User: How can a nanobody grip a site built mostly from loops, where polar groups that water already satisfies lie among greasy side chains? The target is a bacterial cytochrome c domain-containing protein.

Target: MKFTDVIDILDRSVGGPDADVSSHGPFWRGVTRDRFVAMKVGGRKLVTLGDGAESNLVKSLRGVAPFGSDLEPAPDGASIMRMPAYLDPISDEDIDRVVAWIDAGCPE

Starting nanobody: QLQLVESGGGLVQAGGSMRLSCAASGTISNVLFGWHRQAPGKQRELVAKINGYKASVDDSVKGRFTISRDNTKNTVYLQMNSLKVEDTAVYYCAADSGGTWAPSYWGQGTQVTVSS

Computed backbone of the complex, before any changes:
């Protein structure tokens, strides 16, 4: 599992690498692995190295608080829509791959 | 903060038409809007969405419902034609408020009741 595989998962989630995603923006496009791992989105760390399940990237994909305000029922404390908003959720298998990538230290 | 106010719901006979409005209190140019509905005993479901100029509707209402927006009035519309009893629900406007994991906003809902 490489950084480019994670980018491919995120691009597929929104309809492809060229899809116009105007709501939350494709913050993952055009960035290096090092920038991606260090960045914040909406004032929140995107990645917690070594802990994929607690990373906000993974919480957003799973709809875990503070994400998932659009779910039925919404989790307690959810105030932000699940990612991707208003599109089909990413598969549990692909989310687990992202978790494993983070747990492994976000390899190139 | 973005506030959403729905209007236009009510009672209508099957086969009739109705337009719902969702007025936003702030700039909406980069905001993704959705219309959701929740029928008695059912899960809330997304029925229409719009961002910028791209709009789509759920297959169950395709050809009958149209979503549009007027950025000069900060308003999103749901035009509902050929209404069926099955369309009876509370309709909610919701917004993803700016594209970067910002808080989502929901209207209070408006009842649409379609009688046979």
């Amino acid at each position: 599992m490489k950084f480019t595989d994670v980018i491919d998962i995120l691009d597929r989630s929104v309809g492809g690498p060229d899809a116009d995603v105007s709501s939350h923006g494709p913050f993952w496009r055009g960035v290096t692995r090092d920038r991606f791992v260090a960045m914040k989105v909406g004032g929140r760390k995107l990645v917690t190295l070594g802990d994929g399940a607690e990373s906000n990237l993974v919480k957003s994909l799973r709809g875990v608080a503070p994400f998932g305000s659009d779910l039925e029922p919404a989790p307690d404390g959810a105030s932000i829509m699940r990612m991707p908003a208003y599109l089909d959720p990413i598969s549990d298998e692909d989310i687990d791959r992202v978790v494993a990538w983070i747990d492994a230290g976000c390899p190139e | 903060q973005l506030q959403l106010v729905e209007s236009g719901g009510g009672l209508v006979q099957a086969g009739g038409s109705m337009r719902l409005s969702c007025a936003a209190s702030g700039t909406i140019s980069n905001v993704l809007f959705g219309w959701h509905r929740q029928a008695p005993g059912k899960q809330r479901e997304l029925v229409a969405k719009i961002n910028g100029y791209k709009a789509s509707v759920d297959d169950s209402v395709k050809g009958r419902f149209t979503i549009s927006r007027d950025n000069t009035k900060n308003t999103v519309y749901l035009q509902m034609n050929s209404l069926k009893v099955e369309d009876t629900a509370v309709y909610y406007c919701a917004a993803d408020s700016g594209g970067t994991w910002a808080p989502s906003y929901w209207g209070q809902g408006t009842q649409v009741t379609v009688s046979s």

Reply: It has to cover greasy surface while replacing the hydrogen bonds that buried polar groups lose. Every structure and outcome here reflects a computed view of the interface, and none is a laboratory measurement. Residues are numbered sequentially along each chain, not by an antibody scheme.

User: The first step puts tryptophan in place of Ala94 and leucine in place of Asp96, both in the binder's CDR3 loop. Ala94 grazes target Met81 and Tyr86, while Asp96 hydrogen-bonds to target Ser23. Tighter or looser binding?

Reply: Far looser, by prediction, with no reliable docking. Crowding or the lost hydrogen bond could be responsible, but the two substitutions cannot be separated.

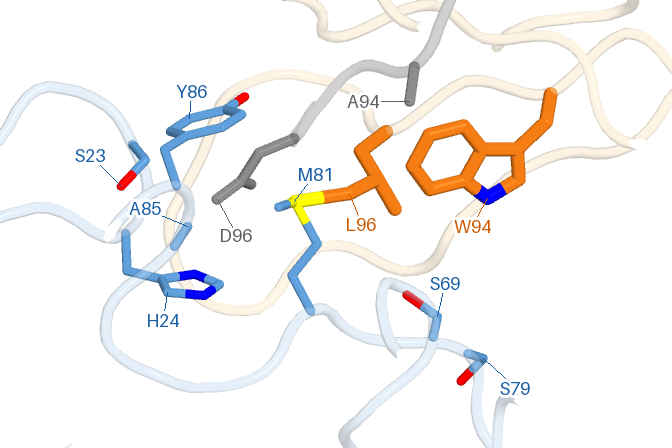
Tryptophan in place of Ala94 and leucine in place of Asp96, with old side chains gray, new ones orange, and target residues including Ser23, Met81 and Tyr86 blue. Only one of the repeated predictions is pictured each time, with dashes for its possible hydrogen bonds; the description keeps to bonds found in a majority of the models.

User: Phe33 in CDR1 only brushes target Tyr86. With valine in its place, does the binder hold on more tightly?

Reply: Seemingly not; its predicted grip stays similar. Valine makes the same glancing contact, so the ring probably adds little. The start remains the running best.

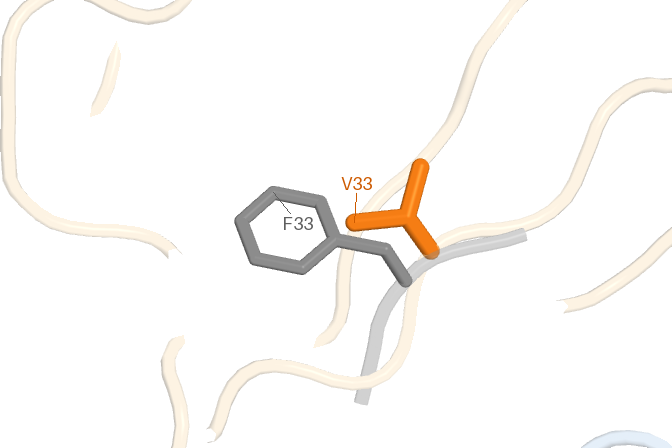
Valine in place of Phe33, with no target residue near enough to draw.

User: Trp101 in CDR3 nestles among target Phe27, Val41, Arg44, Leu46, Asn56, Ser60, Phe67, Ile80 and Met83. True or false: with glutamine in its place, the binder no longer binds as well as the running best.

Reply: True; it is predicted to bind far less well. No convincing complex forms, probably because a smaller, polar side chain cannot fill this largely greasy pocket.

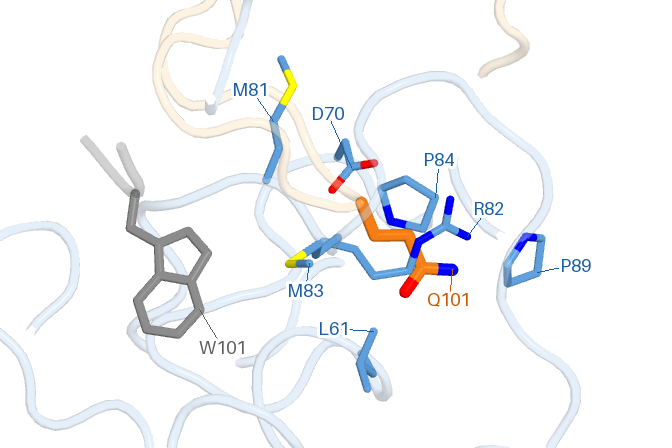
Glutamine in place of Trp101, overlaid on the earlier pose, with target Met81, Arg82 and Met83.

User: Gly34 in CDR1 lies just within reach of target Tyr86. In which direction does tryptophan in its place push binding?

Reply: Sharply downward in the prediction, leaving the binder's placement uncertain. There may be no room for so large a side chain.

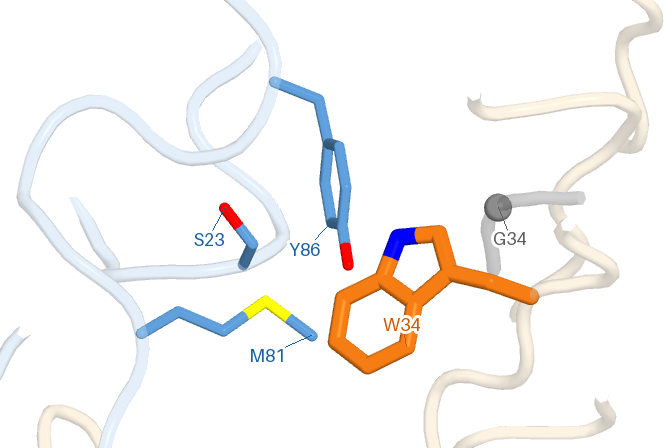
Tryptophan in place of Gly34, with target Ser23, Met81 and Tyr86.

User: Pro103 in CDR3 skims target Ser79 and Ile80. Does glutamine in its place weaken the interaction?

Reply: Yes, the modelled interaction weakens greatly, with no dependable pose. Such faint contacts hardly explain that; proline's rigid ring may instead shape the loop.

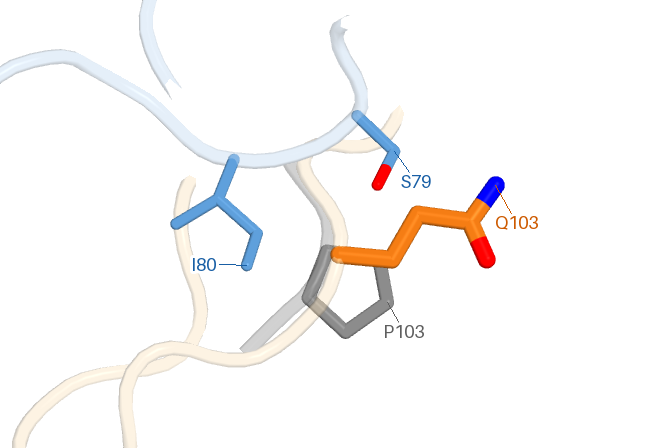
Glutamine in place of Pro103, with target Ser79 and Ile80.

User: Ser104 in CDR3 hydrogen-bonds to target Ser69 and the Ser79 backbone, and rests against Met81. Is leucine in its place likely to gain or lose affinity?

Reply: It is predicted to gain affinity, and becomes the running best. Leucine lies against target Ser69, Asp70 and Met81 and keeps the backbone-to-backbone bond with Ser79. The added packing plausibly outweighs serine's side-chain bonds.

Nearby contacts shift too. Binder Leu32 reaches target Met81 and binder Thr100 trades a backbone bond with target Gly42 for a bond to His24, while binder Gly99 loses its bond to target Ser23.

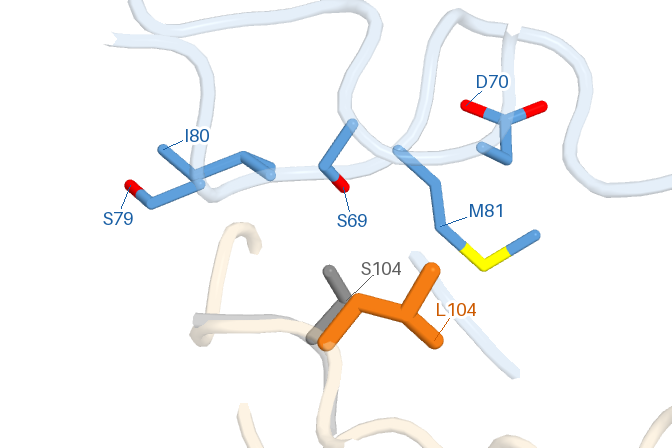
Leucine in place of Ser104, with target Ser69, Asp70, Ser79 and Met81.

User: Binder Thr100 now touches target His24 and Val41, and binder Pro103 grazes target Ser79. Tighter or looser with leucine in place of Thr100 and tyrosine in place of Pro103?

Reply: Much looser, as computed, without a settled arrangement. Losing proline may be enough, as glutamine there suggests, so leucine's share is unknown.

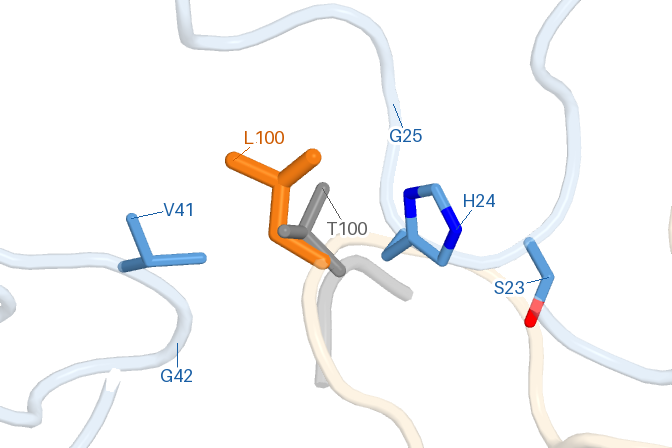
Leucine in place of Thr100, with target His24, Val41 and Gly42.

User: Binder Leu104 covers target Ser69, Asp70 and Met81. Does a variant with asparagine in its place hold on more tightly?

Reply: Seemingly not; its predicted grip loosens greatly, and docking becomes unreliable. Serine is tolerated here, so polarity alone is not the explanation. Asparagine may offer neither serine's compact hydrogen bonding nor leucine's greasy surface.

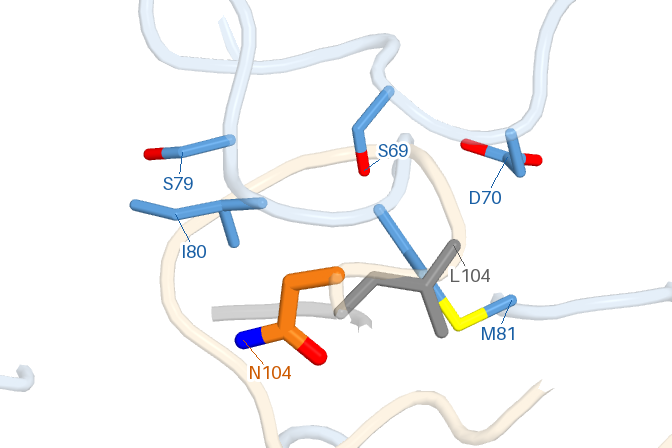
Asparagine in place of Leu104, overlaid on the earlier pose, with target Ser69, Asp70 and Met81.

User: The pocket around binder Trp101 now includes target His24. True or false: asparagine in place of Trp101 binds less well than the running best.

Reply: True, and by a wide predicted margin. No clear pose emerges, presumably because this small amide leaves the pocket unfilled.

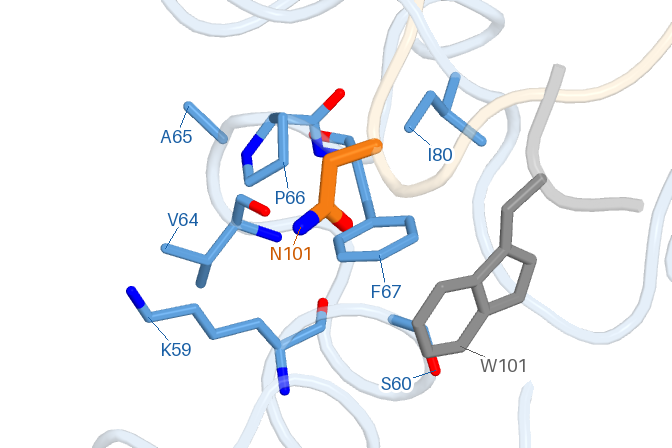
Asparagine in place of Trp101, overlaid on the earlier pose, with target Ser60, Phe67 and Ile80.

User: In that same pocket, which way does histidine in place of Trp101 push binding?

Reply: Steeply downward, as modelled, with no trustworthy placement. An aromatic ring alone seems insufficient when it is smaller and more polar than tryptophan's.

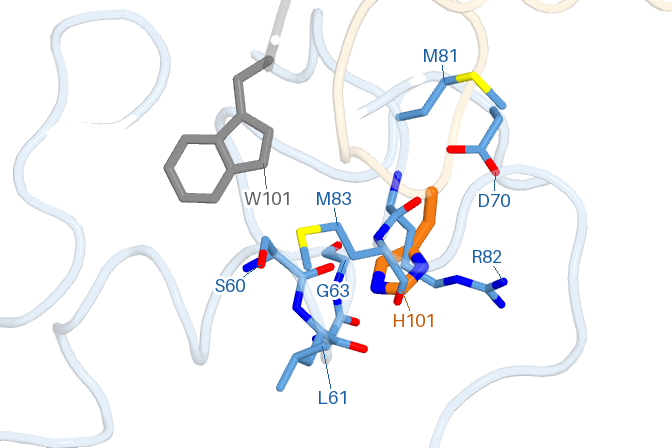
Histidine in place of Trp101, overlaid on the earlier pose, with target Ser60, Met81 and Met83.

User: Gly99 in CDR3 now only brushes target Ser23. Does leucine in its place weaken the interaction?

Reply: Yes, predicted binding is much weaker. Leucine still brushes Ser23, but binder Leu32, His36 and Arg44 lose their packing against target Met81, Tyr86 and Glu72, respectively. In this version of the loop, leucine may shift how the whole binder sits.

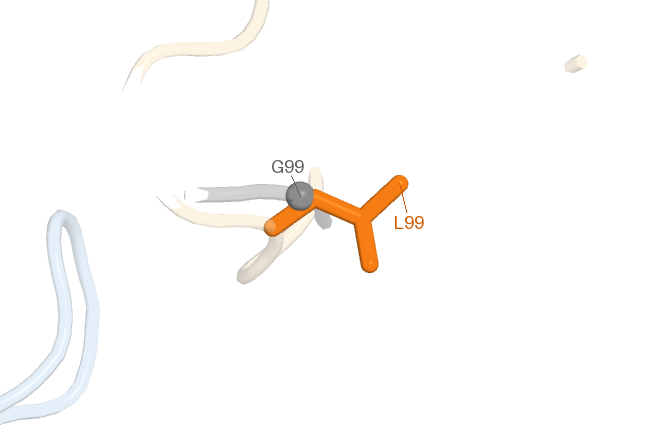
Leucine in place of Gly99, with no target residue near enough to draw.

User: Asn30 in CDR1 has no lasting target contact, while Trp101 occupies the pocket. Assess histidine in place of Asn30 together with threonine in place of Trp101.

Reply: A large loss of affinity is expected, with no credible docking. The emptied pocket is the likelier cause, though this step does not isolate it.

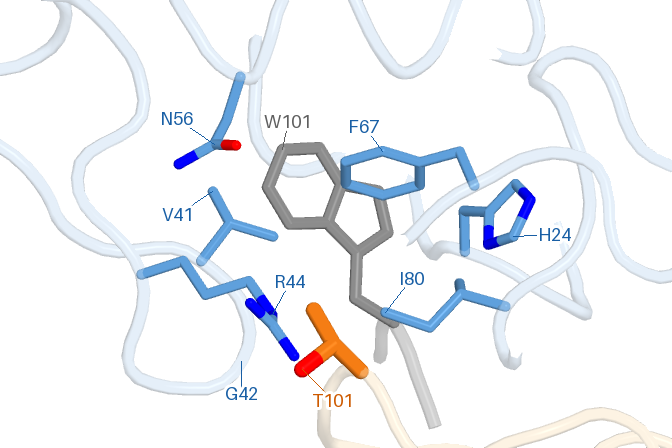
Threonine in place of Trp101, overlaid on the earlier pose, with target His24, Val41 and Phe67.

User: Binder Asp96 hydrogen-bonds to target Ser23, which binder Gly99 grazes. Tighter or looser with proline in place of Asp96 and serine in place of Gly99?

Reply: Tighter, by prediction, and both join Leu104 in the running best. Proline sits against target Ser23 and Met81, while serine hardly reaches Ser23. Proline may add packing and stiffen the loop, but neither substitution can take the credit alone.

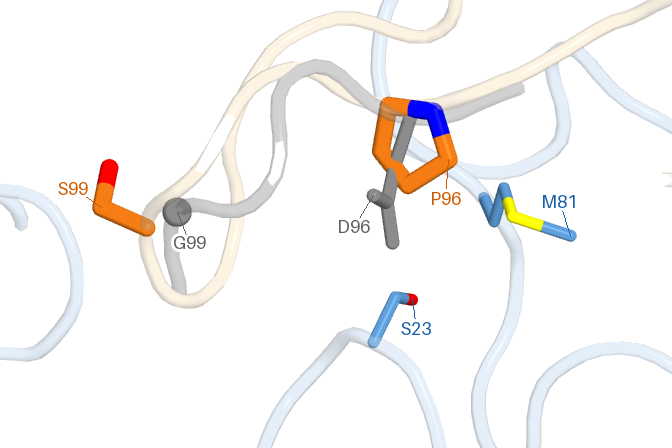
Proline in place of Asp96 and serine in place of Gly99, with target Ser23 and Met81.

User: Given that faint contact with target Ser23, does tyrosine in place of Ser99 give a firmer hold?

Reply: Seemingly not; the computed grip is similar, so serine stays. Tyrosine finds no steady partner and may face solvent. Bulk alone therefore seems a poor explanation for leucine's result here, which arises with Asp96 still in the binder.

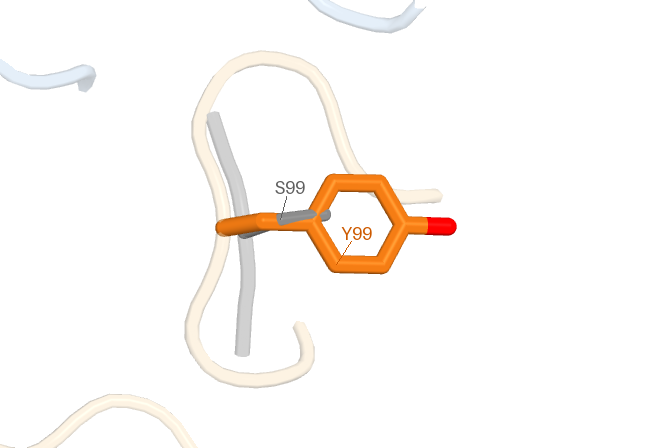
Tyrosine in place of Ser99, with no target residue near enough to draw.

User: Asn51 in CDR2 hydrogen-bonds to target Ser22 at the start but now only skims it. True or false: isoleucine in its place binds less well than the running best.

Reply: False; it is predicted to bind better and is carried forward. Isoleucine leans on target Tyr86 and Leu87, apparently exchanging a marginal polar contact for useful hydrophobic packing.

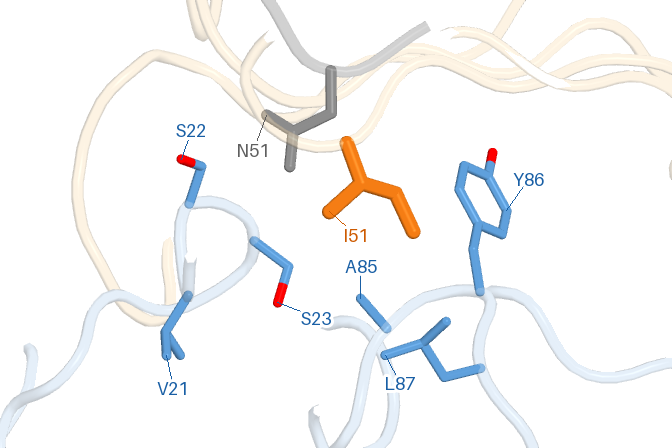
Isoleucine in place of Asn51, with target Ser22, Tyr86 and Leu87.

User: Binder Trp101 still sits among target Phe27, Phe67, Ile80 and their neighbors. In which direction does proline in its place push binding?

Reply: Far downward in the prediction, with no well-defined complex. Proline probably cannot reach into the pocket and may also distort the loop.

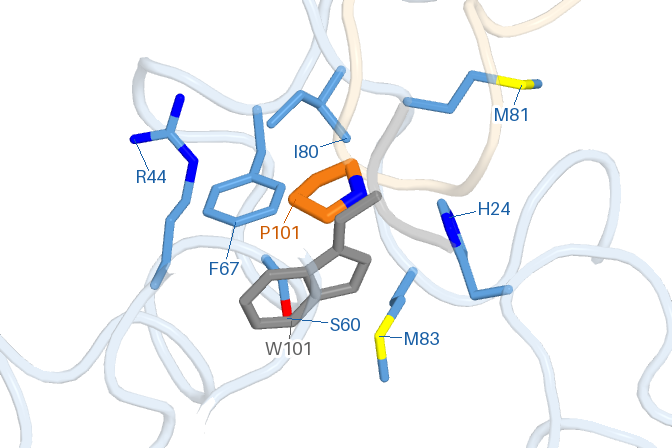
Proline in place of Trp101, overlaid on the earlier pose, with target His24, Phe67 and Ile80.

User: Does threonine in place of Trp101, as a lone substitution in that pocket, weaken the interaction?

Reply: Yes, the modelled interaction weakens severely, and the pose is again uncertain. The gains elsewhere apparently cannot make up for losing the large ring.

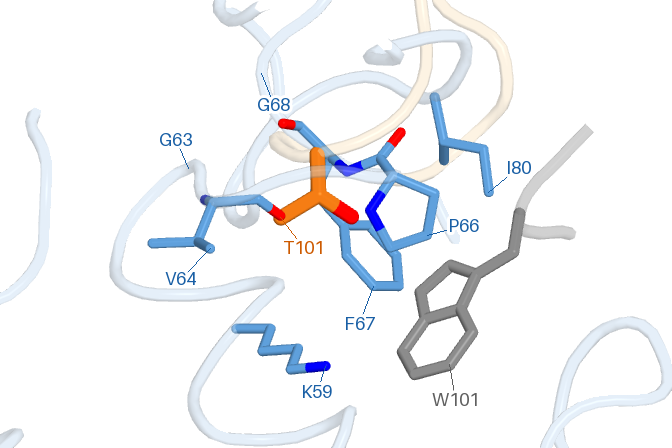
Threonine in place of Trp101, overlaid on the earlier pose, with target Pro66, Phe67 and Ile80.

User: Which design comes out best overall?

Reply: The one with isoleucine in place of Asn51, proline in place of Asp96, serine in place of Gly99 and leucine in place of Ser104. It is predicted to bind far better than the start.

Its sequence: QLQLVESGGGLVQAGGSMRLSCAASGTISNVLFGWHRQAPGKQRELVAKIIGYKASVDDSVKGRFTISRDNTKNTVYLQMNSLKVEDTAVYYCAAPSGSTWAPLYWGQGTQVTVSS

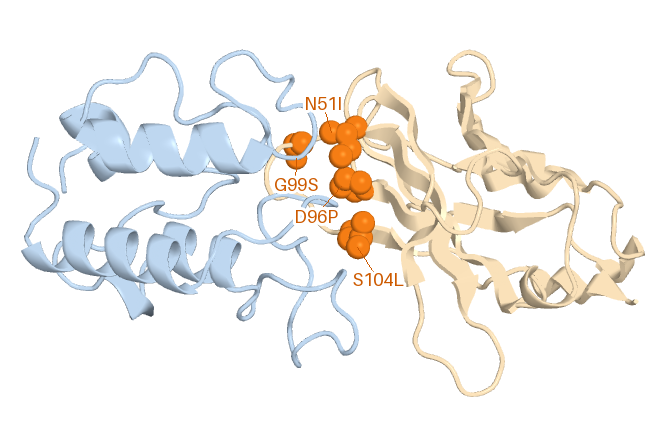
The final complex, with the target pale blue, the binder pale orange and side chains that differ from the start as orange spheres.

User: What does this target want from a binder?

Reply: Above all, the predictions favor tryptophan at binder position 101, where every replacement tried fares far worse. Around it they favor Leu104 against target Met81, Pro103 retained, and Pro96 with Ser99 as a pair, while binder Thr100 bonds to the target's His24 backbone.

A second patch centers on target Tyr86, where the predictions favor hydrophobic Ile51 alongside packing from binder Leu32 and Leu46 and hydrogen bonds from binder His36 and Lys49. Binder Arg44 adds a salt bridge to target Glu72.

In the binder, the predictions argue against shrinking Trp101 or replacing Pro103, and against tryptophan at 34, asparagine at 104 and, at least alongside Asp96, leucine at 99.